# Designing a minibinder against a Flavisolibacter response regulator receiver domain-containing protein

Target sequence: MAKILVIDDDPDIRTVLNILLKKQGHLVDTASREEEVFEKITEFQPAIILLDVLLSGADGRMICQQVKANKETSHISVIMFSAHPGAAGKIDSYGADDFISKPVNTDSLISKIQNQLKLSN

Starting binder: SNYGLSDEEKAIQIENIKKMYAKGGLNDMQKLILDVALAALEGDKKALEYHRKKFGLTDKELEELSYAMVGLARKLVVELMKQEAKKANQ

The predicted pose of the binder on its target:
Amino acid sequence: MAKILVIDDDPDIRTVLNILLKKQGHLVDTASREEEVFEKITEFQPAIILLDVLLSGADGRMICQQVKANKETSHISVIMFSAHPGAAGKIDSYGADDFISKPVNTDSLISKIQNQLKLSN
Amino acid sequence: SNYGLSDEEKAIQIENIKKMYAKGGLNDMQKLILDVALAALEGDKKALEYHRKKFGLTDKELEELSYAMVGLARKLVVELMKQEAKKANQ
Repeated sequence: MAKILVIDDDPDIRTVLNILLKKQGHLVDTASREEEVFEKITEFQPAIILLDVLLSGADGRMICQQVKANKETSHISVIMFSAHPGAAGKIDSYGADDFISKPVNTDSLISKIQNQLKLSN
Repeated sequence: SNYGLSDEEKAIQIENIKKMYAKGGLNDMQKLILDVALAALEGDKKALEYHRKKFGLTDKELEELSYAMVGLARKLVVELMKQEAKKANQ
């Protein structure tokens, strides 16, 4: 069981991940815009962030960089996902802990979440 | 329910989903999106109940999931058609 923050501007993706991750026994919150992210981090205290590379008006890779640069949030595992394969080539330069291509394979997502929880313990 | 689609849009989406199956090459999540969306659009109560039980959903959660999967299926069909058009131009 972990607190997972899903950051994606697609309400359908937020709905699907919210339902499926809660059924796996996780606590889930969602955010749709860059300006919500750090408030949600403070209030929810996630262990894992699932972060879309492309957000309306923002680059999710820069958000990842901000999370990792801040001492209060740098411990949070960030798994990025995108429909654009080219985004994977520089994932470690933004500090991301892992990457998943969209559409997200459910078994792969569950496995990657479990792996990040092992590393955090 | 028509999941925010007109009757005409619904019929077109059902046809497009079936075309995507016929072409093949879908990964497990793409199949799940299209399976749930097709069951919802066709009103296939047996298929919807199978998914409800598989994921341990309430009726309300199944309805919410079905709406989201129909929305994702529309986007997925568009993306797959773009990839097909891109291949044809290479």

All structures and effects described here come from computation, and none has been measured experimentally.

## L57D/E64N/L65V

The binder's loop residue L57 rests against target K23. In binder helix 4, E64 grazes target T15 and I19, and L65 packs against V16 and I19. What happens with aspartate, asparagine and valine in their places?

The variant is computed to be strongly unfavorable, with no reliable binding pose. Shortening one leucine and replacing another with a charged residue probably removes too much nonpolar contact. The starting design stays.

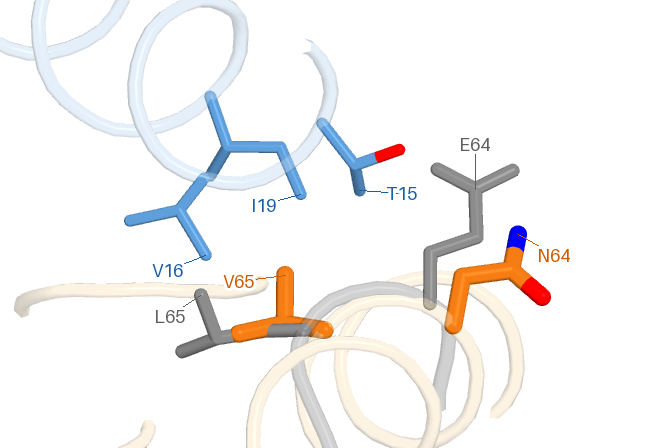
L65V and E64N are overlaid on the earlier pose near target T15, V16 and I19, with old side chains gray, new ones orange and target residues blue. Throughout, dashed lines are the polar contacts of just the one model drawn; the description keeps to bonds found in a majority of the models.

## M29F/K46E

M29, in binder helix 2, touches target V104, while K46 in helix 3 has no lasting contact. Do an aromatic ring and a charge reversal make a difference?

Their computed effect is neutral, and neither is kept. F29 reaches target V16 as well as V104, and binder L72 picks up I13. E46 stays clear of the target. Extra contacts do not necessarily make a better design.

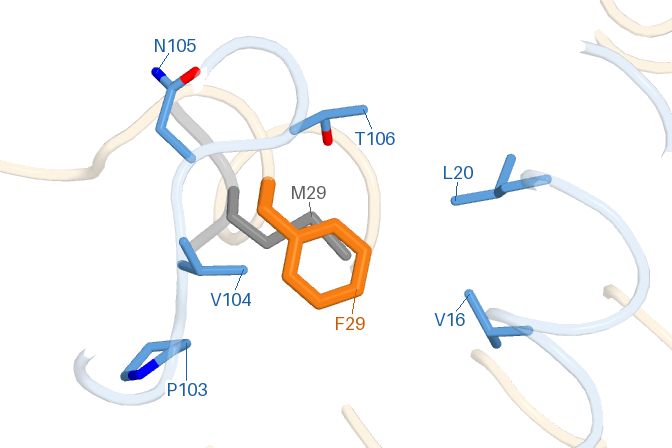
M29F is shown with target V16, L20 and P103 through T106.

## E64D/L72G

Binder L72, in helix 4, packs against target D12 and V16. How does the design respond when this side chain is removed and the lightly touching E64 is shortened?

The pair is computed to be highly unfavorable, and the binder finds no dependable pose. Glycine is the likelier cause, since it gives up the packing and tends to destabilize helices.

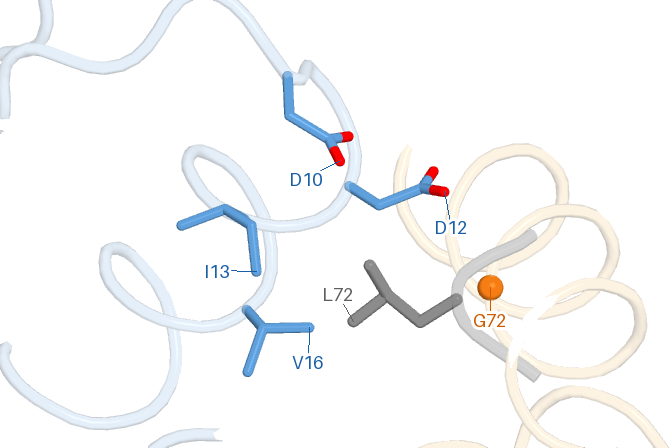
L72G is shown with target D10, D12, I13 and V16.

## D28N/E42K/L65F

In binder helix 2, D28 sits near the similarly charged target D107, and E42 makes no steady contact. L65 lies on target V16 and I19. What follows from neutralizing the first, reversing the charge of the second and enlarging the third?

This combination is computed to be favorable, and it becomes the best design so far. N28 hydrogen-bonds to target D107, F65 packs on I19 and L20, and K42 remains out of contact. Trading repulsion for a hydrogen bond is a plausible explanation, though the credit cannot be divided among the substitutions.

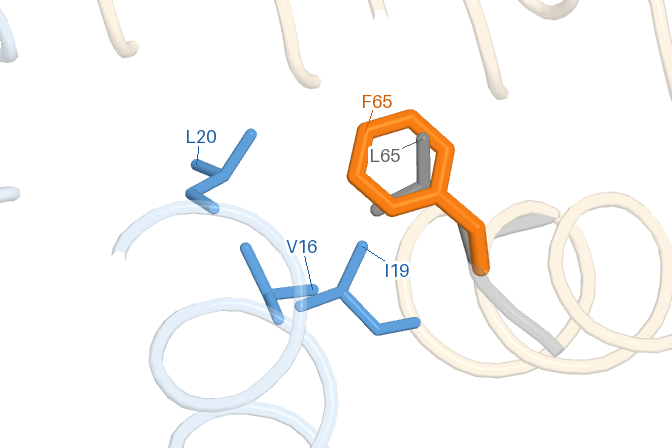
L65F is shown with target V16, I19 and L20.

## N27Y/M29V/G71K

Binder loop residue N27 brushes target P103 and N105, M29 now packs along V104, N105 and T106, and G71 in helix 4 just reaches D12. How do tyrosine, valine and lysine fare here?

Together they are computed to be very unfavorable. K71 forms a salt bridge with target D12, and V29 packs on P103 through N105, but Y27 has no steady contact. The N28 hydrogen bond to target D107 and the L72 contact with V16 also disappear. These losses may outweigh the new charge pair.

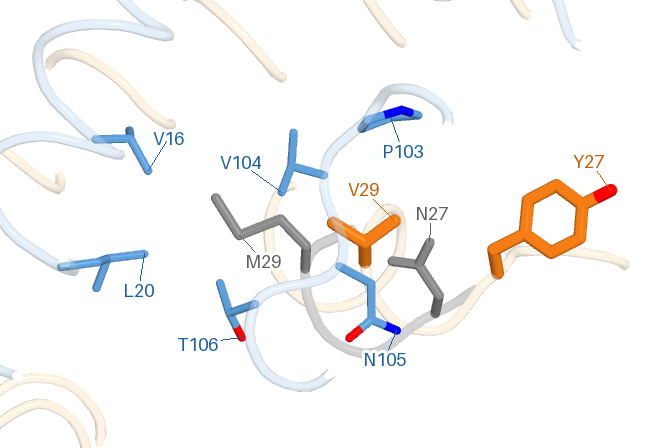
M29V and N27Y are shown with target V16, L20 and P103 through T106.

## F55G/G56D/L72F

F55, in binder helix 3, packs on target L20, and the backbone of the next residue, G56, hydrogen-bonds to K23. L72 covers target D12 and V16. What if the first loses its ring, the second gains a charge and the third becomes aromatic?

The result is computed to be strongly unfavorable, with no trustworthy pose. Lost packing on target L20, a less flexible loop or crowding at position 72 could each be responsible.

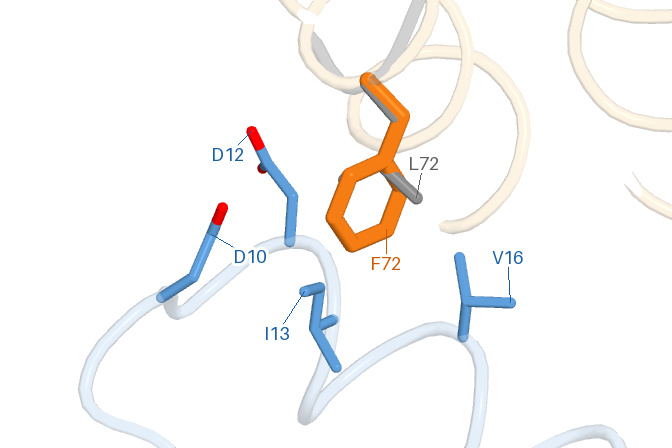
L72F is overlaid on the earlier pose beside target D10, D12, I13 and V16.

## M29Y/Q30W/G71H

Binder M29 and Q30 lie along the target's P103–T106 stretch, with Q30 on P103, while G71 skims D12. What do rings at all three positions do?

They are computed to be markedly unfavorable. Y29 still packs on target V104 and T106, though not N105. W30 retains P103, and H71 only grazes D12. Such modest contact changes do not explain so large a decline.

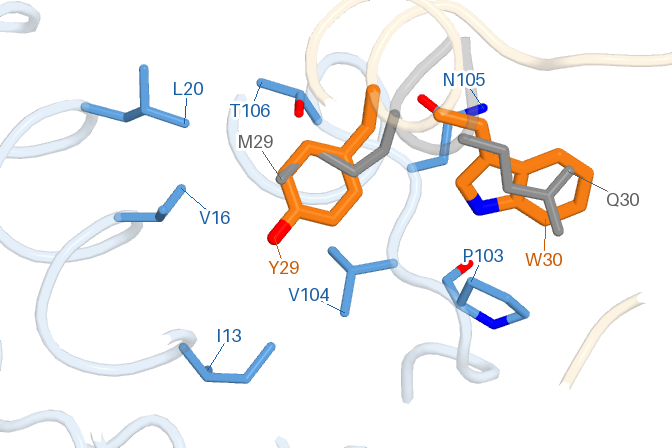
M29Y and Q30W are shown with target I13, V16, L20 and P103 through T106.

## N27Q/E64L/F65D

Binder N27 lightly touches target P103 and N105, E64 lightly touches T15, and F65 packs on I19 and L20. What comes of lengthening N27 while moving the acid from position 64 to 65 and putting leucine at 64?

A heavily unfavorable outcome is computed, and no convincing pose emerges. Aspartate at 65 would face nonpolar side chains that cannot compensate for the water it sheds, making it the leading suspect.

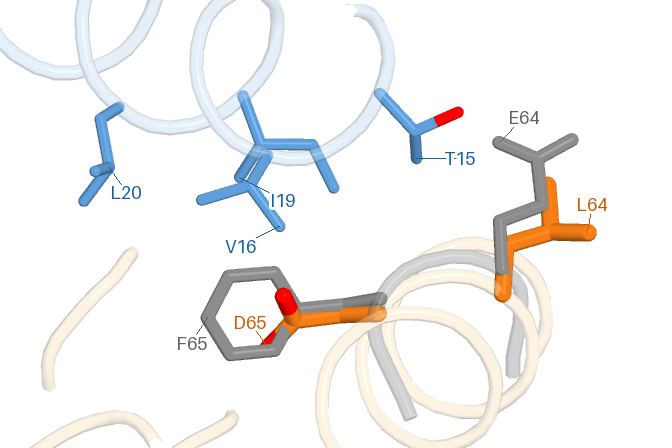
F65D and E64L are shown with target T15, V16, I19 and L20.

## Q30D/E61D

Binder Q30 packs on target P103, and E61 in helix 4 forms a salt bridge with K23. Can aspartate do both jobs?

The exchange is computed to be strongly unfavorable. D30 hardly reaches P103, and D61 loses the salt bridge, merely brushing target I19. Binder E64 gains packing on target T15. Aspartate keeps glutamate's charge but is one carbon shorter, so reach probably matters.

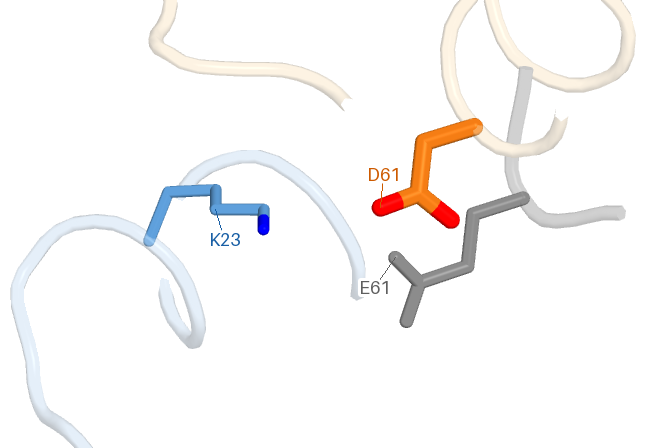
E61D is shown with target K23.

## K18P/N28D/F65L

K18, in binder helix 1, has no steady target contact. N28 hydrogen-bonds to target D107, and F65 packs on I19 and L20. What happens if 18 becomes proline and the other two revert?

The variant is computed to be about even with the best design so far and is not adopted. P18 stays out of contact, and L65 returns to target V16 and I19. D28 again sits near the like charge of D107, but now packs and hydrogen-bonds with T106, while binder M29 loses V104. Gains and losses may cancel, so asparagine at 28 does not appear indispensable.

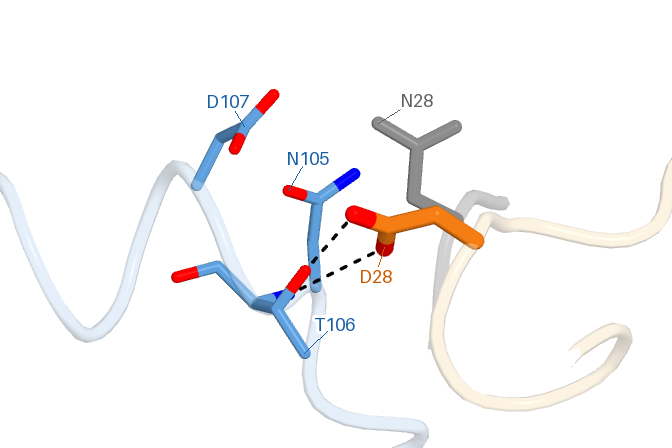
N28D is shown with target N105, T106 and D107.

## F55I/F65L

Binder F55 and F65 both pack on target L20, with F65 also covering I19. How do smaller aliphatic side chains compare?

This pair is computed to be favorable, giving a new best design so far. I55 keeps target L20 and adds K23, while L65 settles on V16 and I19. Branched side chains may fit this helical surface better than rings. F65L also appeared in the preceding neutral variant, which points toward F55I without isolating it.

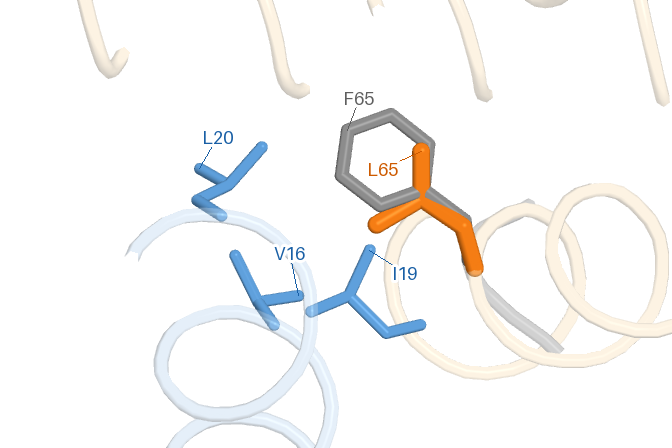
F65L is shown with target V16, I19 and L20.

## K10I/V36I

Neither K10 in binder helix 1 nor V36 in helix 2 touches the target consistently. Does isoleucine at both matter?

The computed effect is essentially nil, and the pair is left behind. Neither new side chain makes steady contact, which probably explains the indifference.

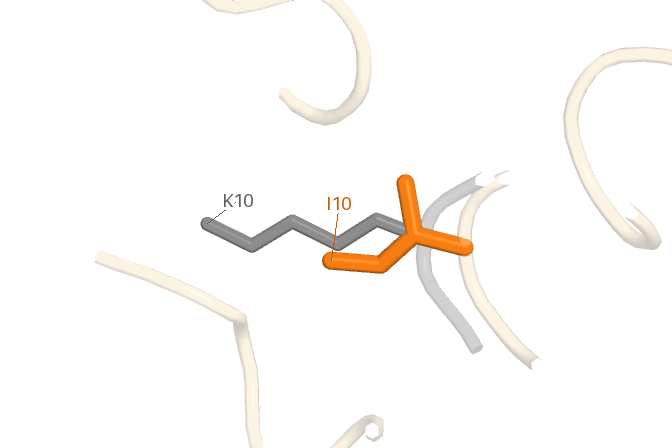
K10I is shown, with no target residue near enough to draw.

## N16Q/K31I/V36I

Binder N16 in helix 1 and K31 in helix 2 also lack steady contacts. What does changing them alongside V36 do?

This variant is computed to be neutral and is not retained. All three replacements remain off the interface, where the design seems fairly tolerant.

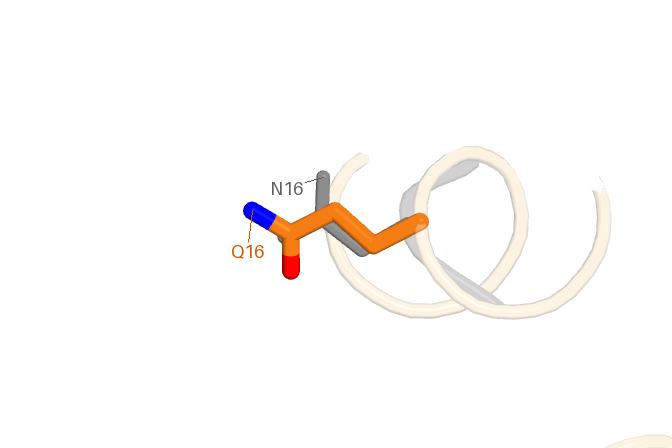
N16Q is shown, with no target residue within drawing range.

## N27W/E64Q/G71R

In the best design so far, binder N27 hydrogen-bonds to the backbone of target P103 and V104 and packs on N105. E64 grazes target T15 and I19, and G71 grazes D12. What do tryptophan, glutamine and arginine bring?

The set is computed to be very unfavorable. W27 packs on P103 without the hydrogen bonds, Q64 touches as lightly as before, and R71 forms a salt bridge with D12. As with lysine earlier, a bridge from position 71 does not rescue a variant lacking N27, whose backbone bonds may be worth more.

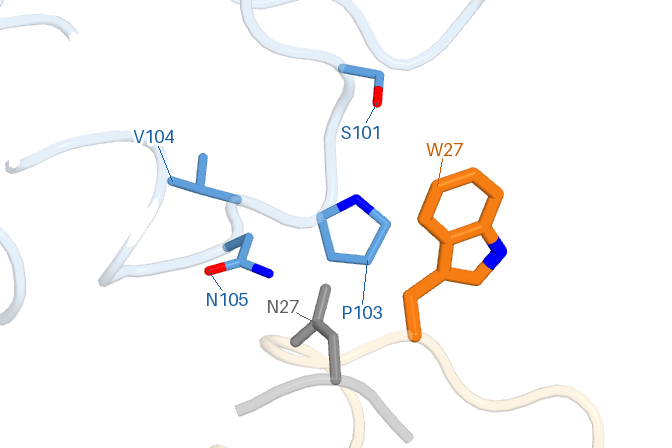
N27W is shown with target S101, P103, V104 and N105.

## N27L/G56Y/E64N

Binder N27 holds the target loop at P103–N105, G56 bonds through its backbone to K23, and E64 skims T15 and I19. What changes with leucine, tyrosine and asparagine?

The outcome is computed to be plainly unfavorable. Y56 and N64 preserve the old contacts, but L27 loses touch with the target. Binder M29 shifts from target T106 to P103, and Q30 loses P103. Leucine resembles asparagine in size but lacks its hydrogen-bonding amide, which may unsettle this region.

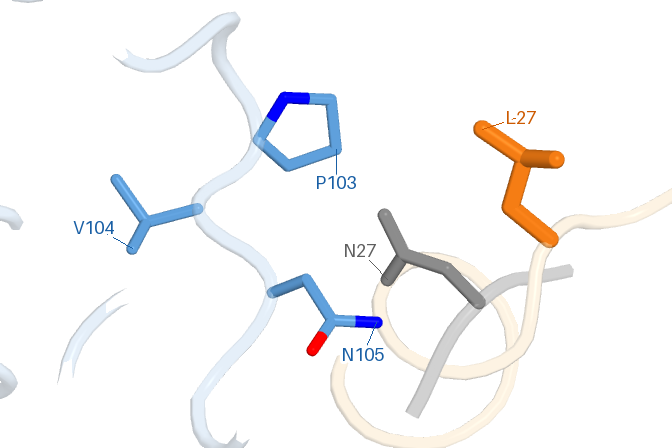
N27L is shown with target P103, V104 and N105.

## L57R/L65R

Binder L57 packs on target K23, and L65 on V16 and I19. Can arginine, with its long hydrocarbon stem, stand in for them?

The double substitution is computed to be severely unfavorable, leaving no credible pose. R57 would bring positive charge beside the target lysine, and R65 would put it on a hydrophobic patch. Either could disrupt the interface.

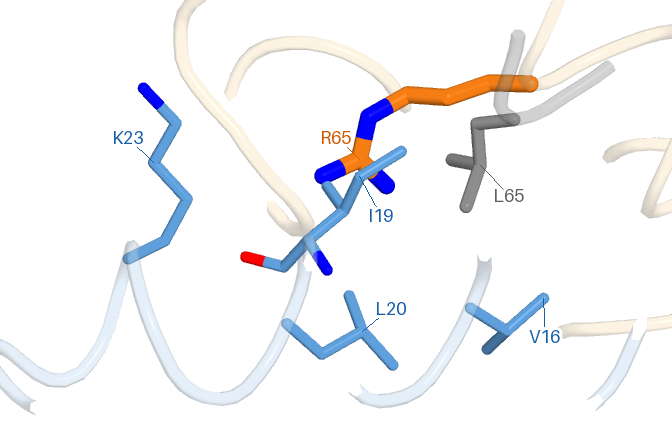
L65R is overlaid on the earlier pose beside target V16, I19, L20 and K23.

## E64D/A68S

In binder helix 4, E64 is at the fringe of target T15 and I19, while A68 packs on D12 and T15. What do a shorter acid and an added hydroxyl achieve?

They are computed to make little difference and are not kept. D64 retains the light contacts, and S68 keeps the packing while hydrogen-bonding to target D12. That bond may only replace one with water. The tolerance of E64D here also supports blaming L72G for the earlier decline.

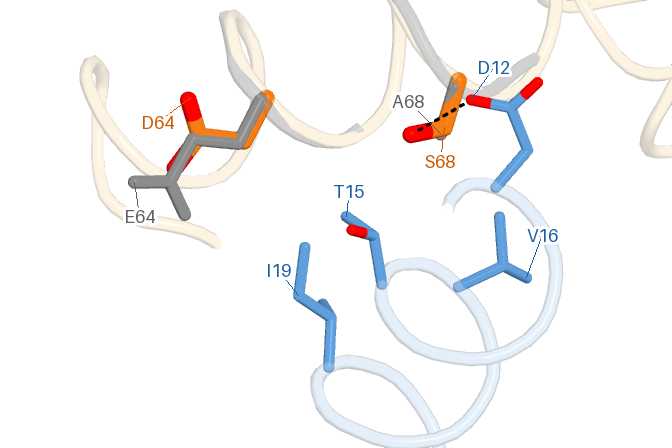
A68S and E64D are shown with target D12, T15, V16 and I19.

## N27M/M69L

Binder N27 bonds to the target backbone at P103 and V104, and M69 in helix 4 packs on V16. How do methionine and leucine serve in these places?

The pair is computed to be strongly unfavorable. L69 still packs on V16, but M27 has no steady contact. Binder M29 loses target T106 and Q30 loses P103, as in the N27L variant. This suggests that N27 helps position its neighbors, although it is never changed alone.

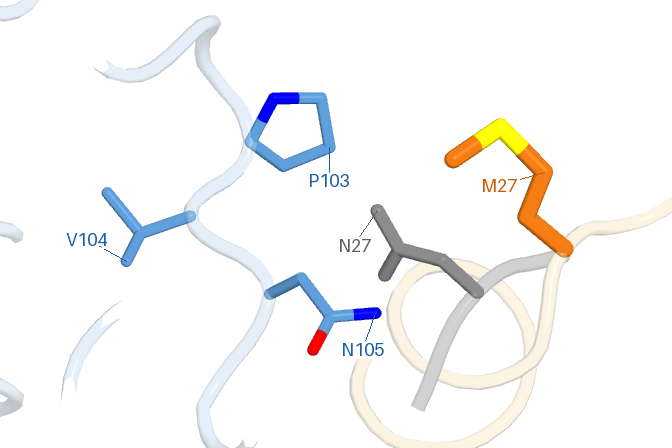
N27M is shown with target P103, V104 and N105.

## The resulting design

The best design overall is the F55I/F65L variant. With leucine restored at 65, it differs from the start by D28N/E42K/F55I. It is computed to be far more favorable than the starting binder, and its interface is predicted with confidence.

Final binder: SNYGLSDEEKAIQIENIKKMYAKGGLNNMQKLILDVALAALKGDKKALEYHRKKIGLTDKELEELSYAMVGLARKLVVELMKQEAKKANQ

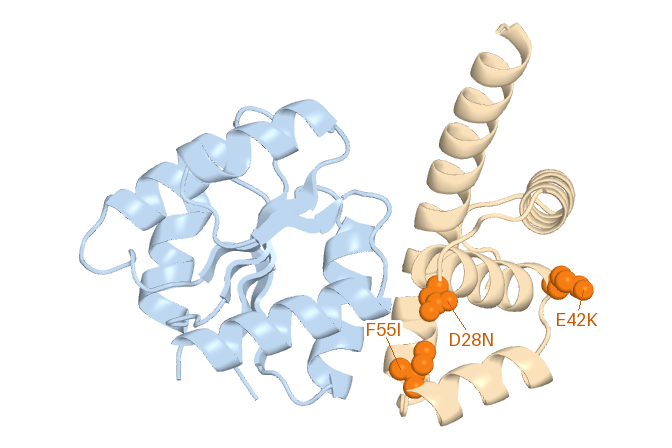
The whole final complex is shown with the target pale blue, the binder pale orange and side chains that differ from the start as orange spheres.

## What the target wants from a binder

The predictions favor aliphatic side chains against the target's helical surface. Binder L65 covers V16 and I19, M69 meets V16, and L72 lies on D12, I13 and V16. I55 packs on target L20 and K23, with L57 also against K23. Binder position 68 accepts a small residue, alanine or serine, beside target D12 and T15.

Around this patch, the predictions favor polar groups with the right reach. Binder E61 and the G56 backbone engage target K23, while binder K75, never varied, pairs with target D10 and D12. At the target loop, the favored arrangement has binder N27 bonding to the P103 and V104 backbone, N28 bonding to D107, M29 on T106 and Q30 on P103.

The predictions argue against charge at binder positions 57 and 65, glycine at 55 or 72, shortening E61, and replacing N27. Each of these appears only alongside other substitutions, so the individual blame is inferred. An added salt bridge or hydrogen bond to target D12 brings no computed gain in the combinations tried, and neither do variants confined to positions off the interface.